# Reading a nanobody interface on an Hsp20 family protein

An arginine stood out at this site, a long, positively charged side chain on a β-strand that also carried a valine and an aspartate. The target was an Hsp20/alpha crystallin family protein from unclassified Halobacteriales, and the binder was a nanobody. All structures and binding effects here were computed, and would need confirming by experiment.

Target sequence: MTDGGAEAVDVHEYDDEIRVVADVPGTSRDRIDVRCDGRAVAIRADRDGPPFVARVDLPAYVDDGSGELQFNNGVLEVTFDRDTDPANIGFH

Starting nanobody: QVQLQESGGGLVQAGGSLRLSCAASGNIDDDWNVGWYRQAPGKEREFVAGIQSTITSYADSVKGRFTISRDNAKNTVYLQMNSLKPEDTAVYYCAARLWESREVYWGQGTQVTVSS

Co-folded model of the target and the binder:
């Protein structure tokens, strides 16, 4: 449930990937910034008025070098491959 | 204060390939969002490809044909353009923006012309 200014971010977990989905209306792709450190995603989008700002912890580690971003019709989608390397699990 | 210089444009036959380079005068590392945009005569400038830290994105019209990459050691971002089509003809611009900054730095553009 979102109130009148909160921006919802949904995280979907699959066997081989994690998908982050956010509604970011009133902006364009060139004004969207996304960053991932392997365990959390930060999203910032400039728009008229306050920027969209969100940070979400991921349910599993990801290969942050695998990230792909799509932005269509005000919906931002970023997908990552799950990181299955044992050296990265649980120690970040 | 970053200055951007595009290179690698030119004339190529349909089906061919070109590699564009965007060289920066200052340090452009993973904190910088860099994108390629293009503008054909009489059309609005459109997004082509971007790299934000390690996350890449592509316009639907170029997916599978274009690849963006970053070489931090050279402060350069590349756009590899394969399977070029006449509709890819445009001036290609590089733009860079630091995370959380509203300031966008633009290059002067490089012409890409794809003949049928």
């Amino acid at each position: 449930m979102t109130d009148g200014g909160a921006e919802a971010v949904d995280v979907h977990e699959y066997d081989d990937e994690i998908r982050v989905v956010a509604d970011v209306p009133g902006t364009s792709r060139d004004r969207i910034d996304v960053r991932c450190d392997g365990r959390a995603v930060a999203i910032r989008a400039d728009r008229d008025g306050p920027p969209f700002v969100a940070r979400v912890d991921l349910p599993a580690y990801v290969d942050d070098g695998s990230g792909e971003l799509q932005f269509n019709n005000g919906v931002l989608e970023v997908t990552f491959d799950r990181d299955t390397d044992p050296a990265n699990i649980g120690f970040h | 204060q970053v200055q951007l210089q595009e290179s690698g444009g030119g004339l190529v036959q349909a089906g061919g390939s070109l590699r564009l380079s965007c060289a920066a005068s200052g340090n452009i590392d993973d904190d910088w969002n860099v994108g390629w945009y293009r503008q054909a005569p009489g059309k609005e400038r459109e997004f082509v490809a971007g790299i934000q830290s390690t996350i890449t994105s592509y316009a639907d019209s170029v997916k599978g044909r274009f690849t963006i990459s970053r070489d931090n050691a050279k402060n350069t971002v590349y756009l590899q353009m394969n399977s070029l089509k006449p509709e890819d003809t445009a001036v290609y611009y590089c733009a860079a923006r630091l995370w959380e900054s509203r300031e966008v730095y633009w290059g002067q553009g490089t012409q890409v012309t794809v003949s049928s």

Numbering ran sequentially along each chain, with no antibody scheme. That arginine, target Arg35, began in a salt bridge with binder Asp31, while binder Asn33 and Arg97 held target Asp33. CDR2 lay along target Gly67 and Leu69. Each mutant was made from, and compared with, the best design so far.

## CDR2 and the target's strands

T56L + A59G was predicted to be neutral and was not kept. Binder Thr56 had formed backbone-to-backbone hydrogen bonds with target Gly67 and Leu69, and binder Ala59 had only grazed target Arg29. Backbone pairing can survive a side-chain change, but this mutant could not be placed reliably enough to show that it had.

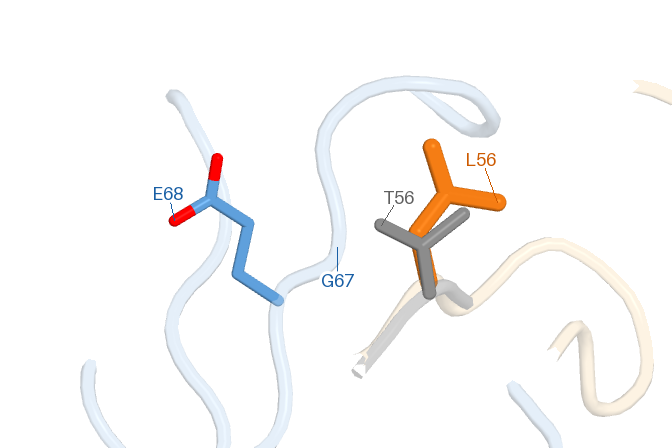
T56L beside target Gly67 and Glu68, with the old side chain in gray, the new one in orange and target residues in blue. The close-ups each come from a single predicted structure, whose polar contacts are dashed; the discussion ignores those that don't recur across predictions.

N33G + I55L underperformed in silico and was dropped. Binder Asn33 had hydrogen-bonded to target Asp33, and binder Ile55 had rested against target Val34, Arg35, Gly67 and Phe80. Glycine removed the bonding amide, and leucine moved the branch point of a side chain in a largely hydrophobic patch. Either could have hurt, and the mutant's binding mode was uncertain.

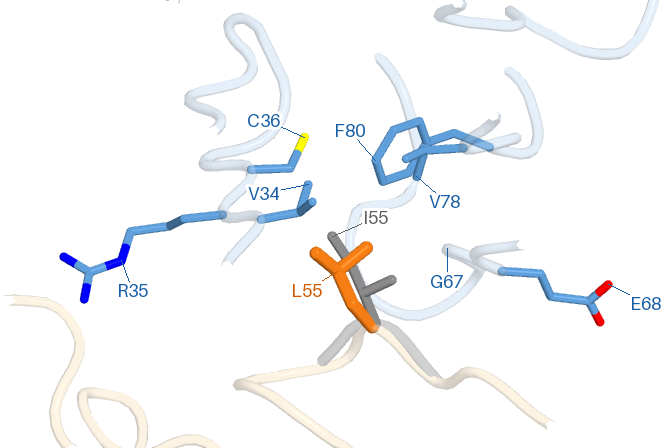
I55L laid onto the earlier design's pose, near target Val34, Arg35, Gly67 and Phe80.

With Q52F, predicted binding was greatly improved, and this became the best design so far. Binder Gln52 had merely brushed target Asp33 and Val34, whereas phenylalanine packed against both and against Arg35. A broad, flat ring probably covered this strand better than a flexible amide did. Elsewhere, salt bridges appeared from binder Lys63 to target Glu68 and from binder Arg102 to target Asp46, while binder Tyr37 and Trp99 gave up some packing.

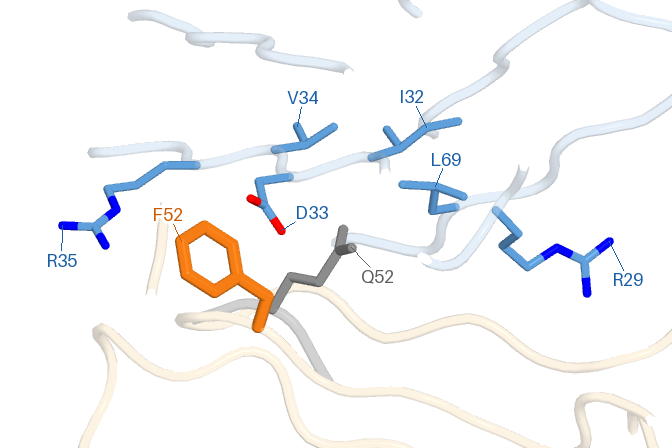
Q52F with target Asp33, Val34 and Arg35.

S57R + Y58N + R97E was predicted to be strongly deleterious and was discarded. Binder Ser57 had packed against target Leu69 and bonded to its backbone, with binder Tyr58 making only light contact nearby. In CDR3, Arg97 had bonded to the backbone of target Asp30 and formed a salt bridge with target Asp33. Glutamate there would have faced a like charge, a plausible cost, but no replacement was isolated and no dependable complex emerged.

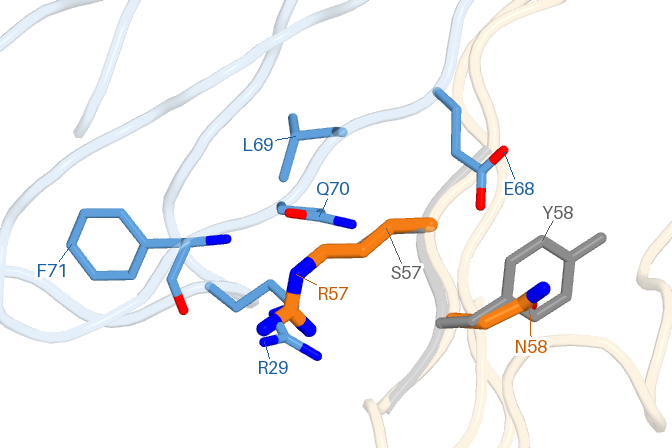
S57R and Y58N overlaid on the earlier pose, with target Arg29, Glu68 and Leu69.

I55V + Y58G outperformed the best design so far in silico, and both replacements were carried forward. Binder Val55 retained target Val34, Gly67 and Phe80, let go of Arg35 and Val78, and picked up Leu69. Binder Gly58, like the tyrosine before it, hardly met the target. The smaller β-branched residue may have fitted the patch better, although the credit could not be divided. The gain came despite the loss of binder Ser57's hydrogen bond and Lys63's salt bridge.

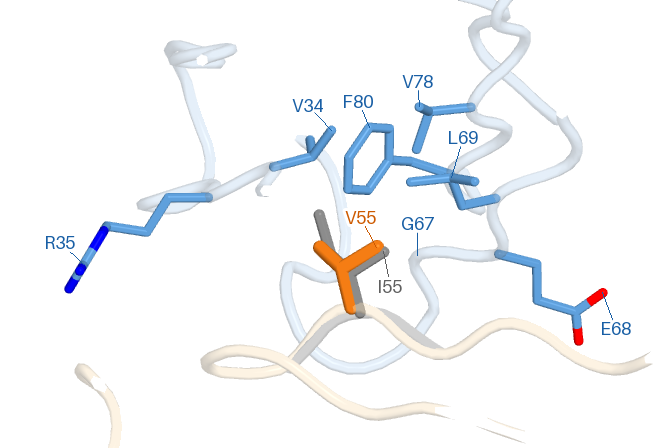
I55V among target Val34, Gly67, Leu69 and Phe80.

T56K left predicted binding unchanged and was not adopted. Lysine made the same backbone hydrogen bonds to target Gly67 and Leu69 as threonine had, suggesting that this position worked mainly through its main chain.

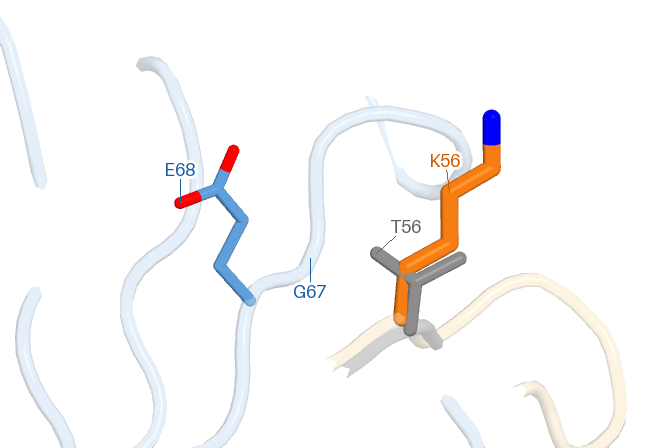
T56K next to target Gly67 and Glu68.

D30Y + N33L + F52E underperformed badly in silico and was set aside. Binder Asp30 had only skimmed target Arg35, but binder Asn33 had bonded to target Asp33 and the Ile32 backbone, which a leucine side chain could not do. Replacing binder Phe52 also put a negative charge where the ring had covered target Asp33. Both were plausible costs, though the new arrangement was unresolved.

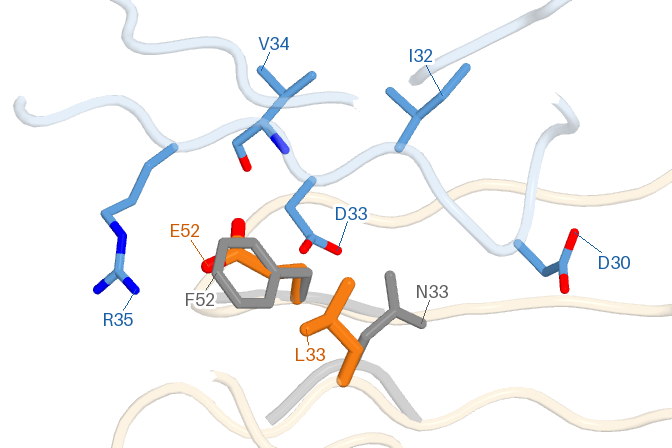
F52E and N33L placed on the earlier pose, with target Ile32, Asp33, Val34 and Arg35.

For V55L, predicted binding was sharply reduced, so valine stayed. It had nestled against target Val34, Gly67, Leu69 and Phe80, while the leucine mutant found no convincing placement. Since the equally large isoleucine had been accommodated earlier, shape seemed more important than size. β-branched residues favor an extended backbone, which may have supported the pairing at neighboring binder position 56.

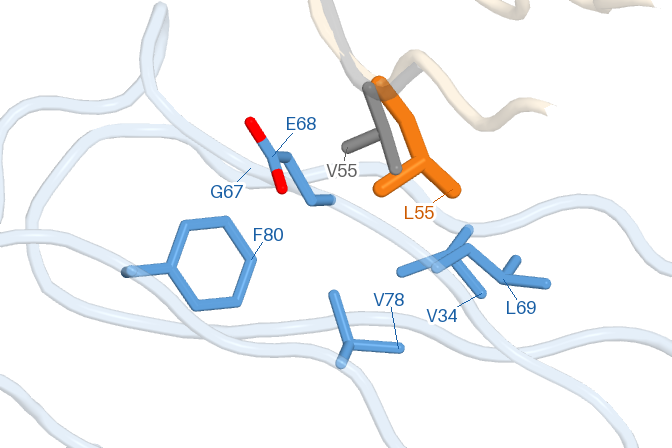
V55L superimposed on the earlier pose, among target Val34, Leu69, Val78 and Phe80.

## CDR3 and its interplay with CDR2

V104T was predicted to be highly deleterious and was not retained. Neither residue at this CDR3 position touched the target consistently. Elsewhere, binder Asn33 lost its bond to the target Ile32 backbone and binder Arg102 lost packing on target Asp46, while binder Glu100 traded packing for a salt bridge with target Arg44. These mixed shifts did not explain so large a drop.

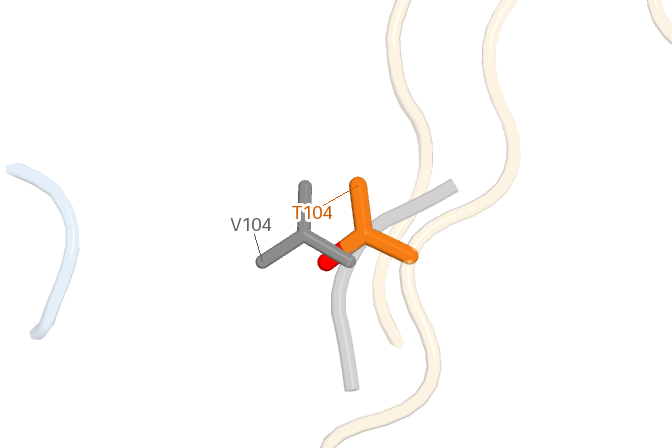
V104T, with no target residue close enough to be drawn.

W99Q greatly reduced predicted binding, and the mutant was dropped. Binder Trp99 had lain against target Asp33 and Arg44, and with glutamine the complex could not be modelled with confidence. An indole offers an arginine a broad surface, and this version of the binder may have depended on it.

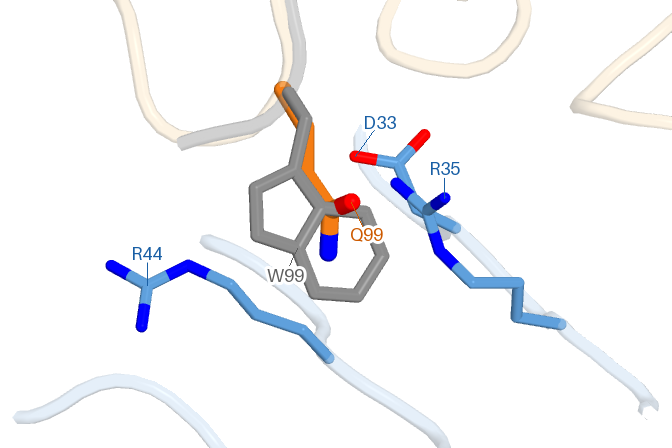
W99Q laid onto the earlier pose, near target Asp33, Arg35 and Arg44.

T56K + G58Y + W99Q was predicted to be beneficial and became the best design so far. Binder Lys56 kept the backbone pairing and added a hydrogen bond to the backbone of target Gly65. The restored binder Tyr58 lightly touched target Arg29 and Glu68, and binder Ser57 regained its bond to target Leu69. Binder Gln99 hydrogen-bonded to target Arg35 in place of tryptophan's packing.

Alone, T56K had been neutral and W99Q very costly, so context evidently mattered. A better-secured CDR2 may have made the tryptophan dispensable, but G58Y was never tested by itself.

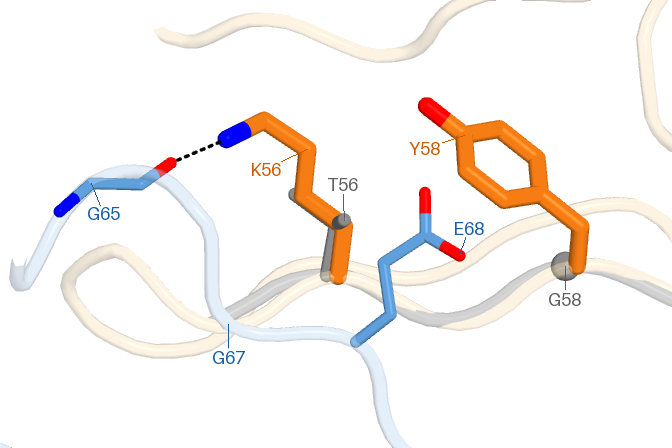
T56K and G58Y with target Gly65, Gly67 and Glu68.

## Around target Arg35 and Leu69

F52L + A59S underperformed in silico and was not kept. Binder Leu52 still reached target Asp33 and Arg35 but lost the ring's contact with Val34. Binder Ser59 lacked even alanine's faint touch on target Arg29.

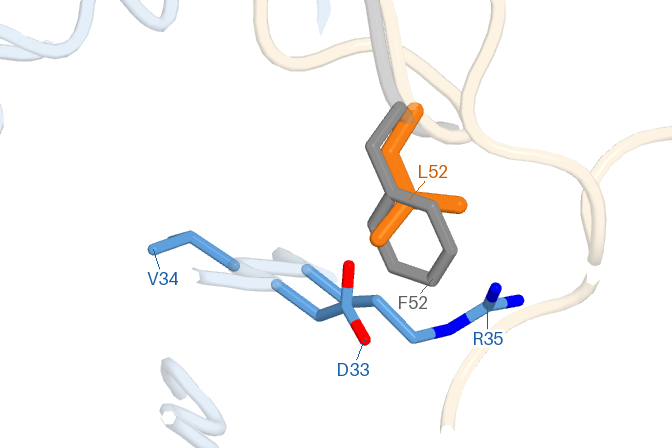
F52L against target Asp33, Val34 and Arg35.

F52L alone reduced predicted binding too, so phenylalanine remained. Position 52 again lost target Val34, and new contacts from binder Val55, Gln99 and Glu100 did not compensate. This replacement was thus enough to account for the previous result, probably because leucine covered less of the strand than the ring did.

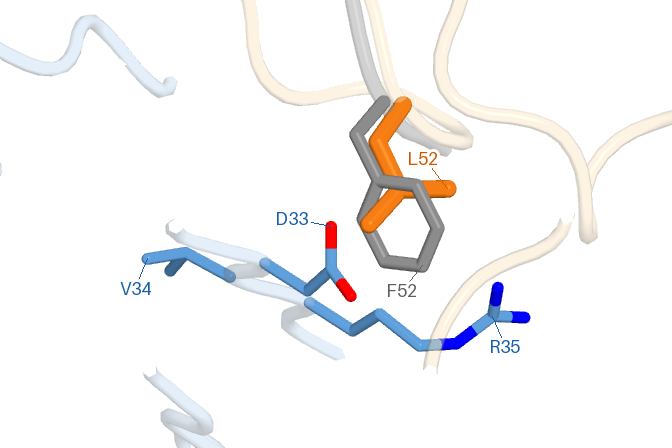
F52L as a single replacement, beside target Asp33, Val34 and Arg35.

D31S + N33G was predicted to be severely deleterious and was discarded. These CDR1 replacements removed the carboxylate that paired with target Arg35 and the amide that bonded to target Ile32 and Asp33. No trustworthy complex was obtained, but losing both polar anchors on one strand was a likely cause.

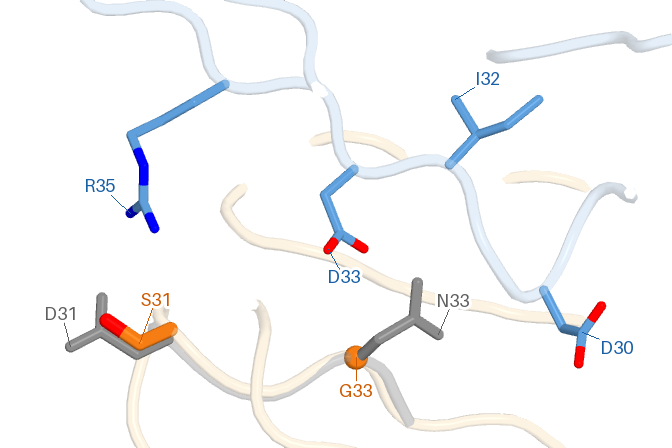
N33G and D31S overlaid on the earlier pose, with target Ile32, Asp33 and Arg35.

With D30G + T54L, predicted binding was much reduced, and neither replacement was kept. Binder Asp30 had made a backbone hydrogen bond with target Arg35, and binder Thr54 had bonded to the backbone of target Asp64. Glycine may have loosened CDR1, and leucine lacked threonine's hydroxyl. The mutant's placement was too uncertain to distinguish these ideas.

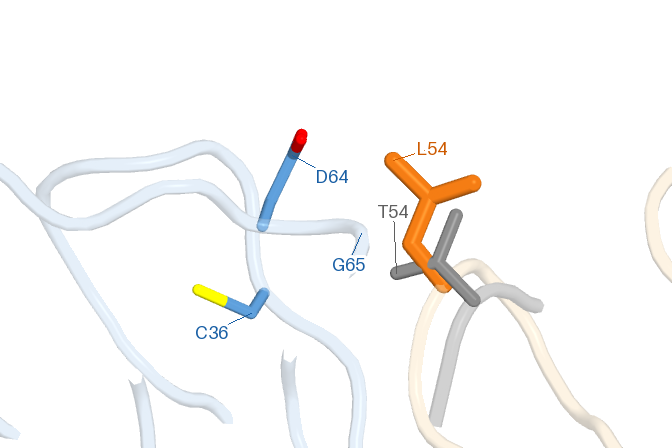
T54L near target Cys36, Asp64 and Gly65.

S57F underperformed by a wide margin in silico, so serine stayed. Binder Ser57 had sat against target Leu69 and hydrogen-bonded to its backbone. Phenylalanine offered no hydroxyl and was probably too bulky where the chains ran so close, although no reliable structure confirmed a clash.

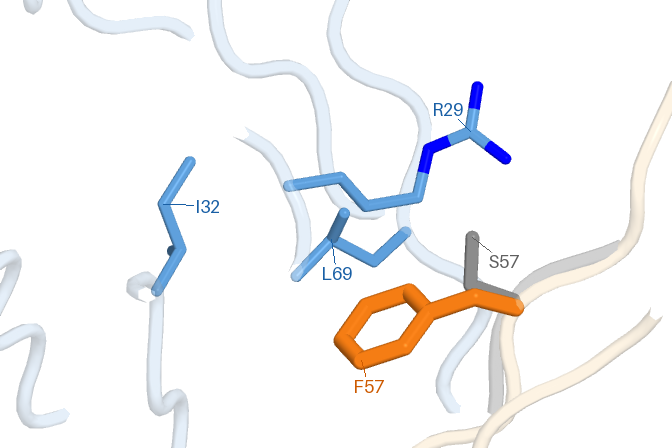
S57F placed on the earlier pose, with target Arg29, Ile32 and Leu69.

D31S + F52L was predicted to be deleterious and was set aside. Binder Ser31 only grazed target Arg35 where aspartate had formed a salt bridge, and binder Leu52 again missed target Val34. The drop resembled that of F52L alone, hinting that the salt bridge was less critical than binder Asn33, though neither CDR1 replacement was isolated.

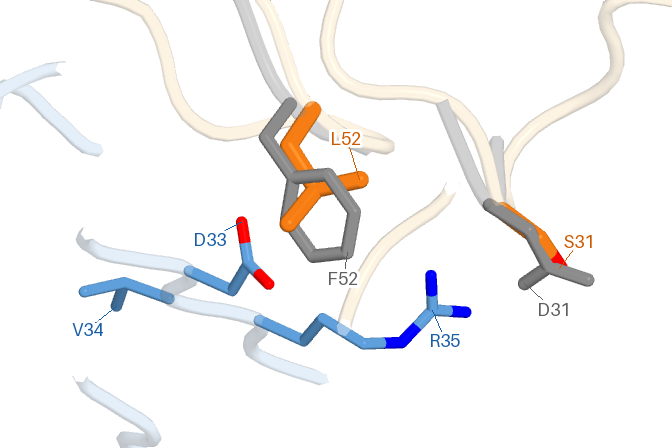
F52L and D31S with target Asp33, Val34 and Arg35.

F52G + Y58V drastically reduced predicted binding and was dropped. The nanobody adopted a different pose, in which binder Gly52 faintly touched target Asp37 and Ile89 and binder Val58 had no stable contact. Losing the ring over target Asp33, Val34 and Arg35 plausibly unseated it, though the change at binder position 58 may have contributed.

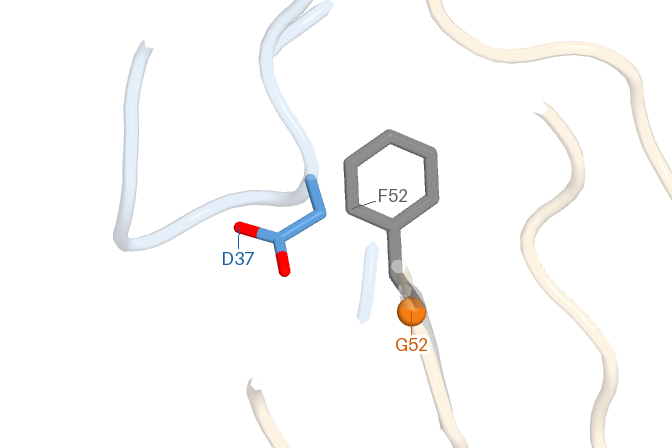
F52G with the old binder laid onto the new pose, near target Asp37.

## The charged edge by CDR3

R102Q improved predicted binding and was kept. Binder Arg102 had formed a salt bridge with target Asp46 and bonded to the Arg47 backbone, but it had also sat close to the positive charge of target Arg31. Glutamine gave up those bonds and only brushed Arg31. Relief from repulsion may have outweighed the lost salt bridge. Meanwhile, binder Gln99 exchanged its bond to target Arg35 for packing on Asp33 and Arg44, and binder Asn33 lost its bond to target Ile32.

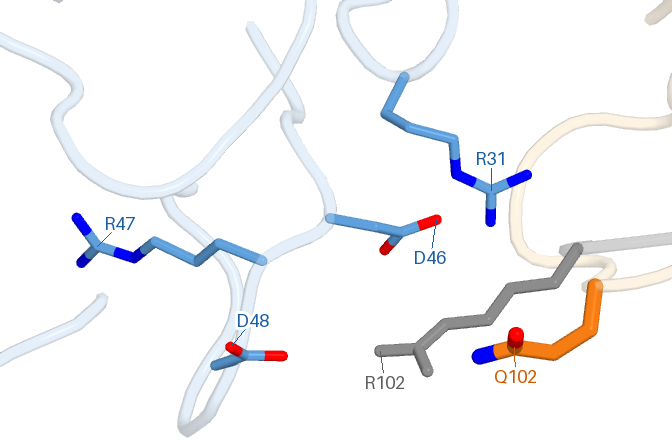
R102Q with target Arg31, Asp46, Arg47 and Asp48.

## The interface as a whole

That mutant was the best overall and far outperformed the starting nanobody in silico, with a confidently predicted interface. It carried Q52F + I55V + T56K + W99Q + R102Q.

Final nanobody: QVQLQESGGGLVQAGGSLRLSCAASGNIDDDWNVGWYRQAPGKEREFVAGIFSTVKSYADSVKGRFTISRDNAKNTVYLQMNSLKPEDTAVYYCAARLQESQEVYWGQGTQVTVSS

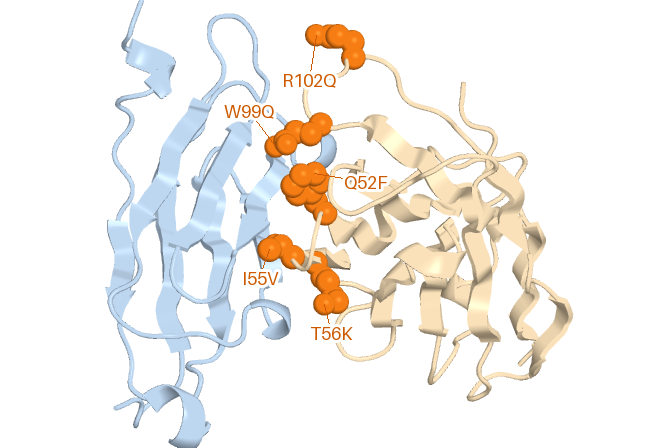
The final complex, with the target in pale blue, the binder in pale orange and side chains that differ from the start as orange spheres.

The predictions favored an interface centered on CDR2. This meant an aromatic ring at binder position 52 over target Asp33 to Arg35, and a β-branched hydrophobic residue at binder position 55 against target Val34 and Phe80. Binder position 56 supplied backbone pairing and tolerated different side chains, while position 57 did best with the small, hydrogen-bonding serine.

Around that core, the favored designs kept binder Asn33 and Arg97 on target Asp33, binder Asp31 on target Arg35, and binder Thr54 on the target Asp64 backbone, although these were only ever replaced in combinations. Neutral glutamine was preferred to arginine at binder position 102, near target Arg31.

In the binder, the predictions argued against shrinking Phe52, placing leucine at 55 or a bulky ring at 57, and swapping Val104 for threonine despite its lack of steady contact. Glutamine at 99 was favored only in the company of Lys56 and Tyr58, so those residues were best treated as a set.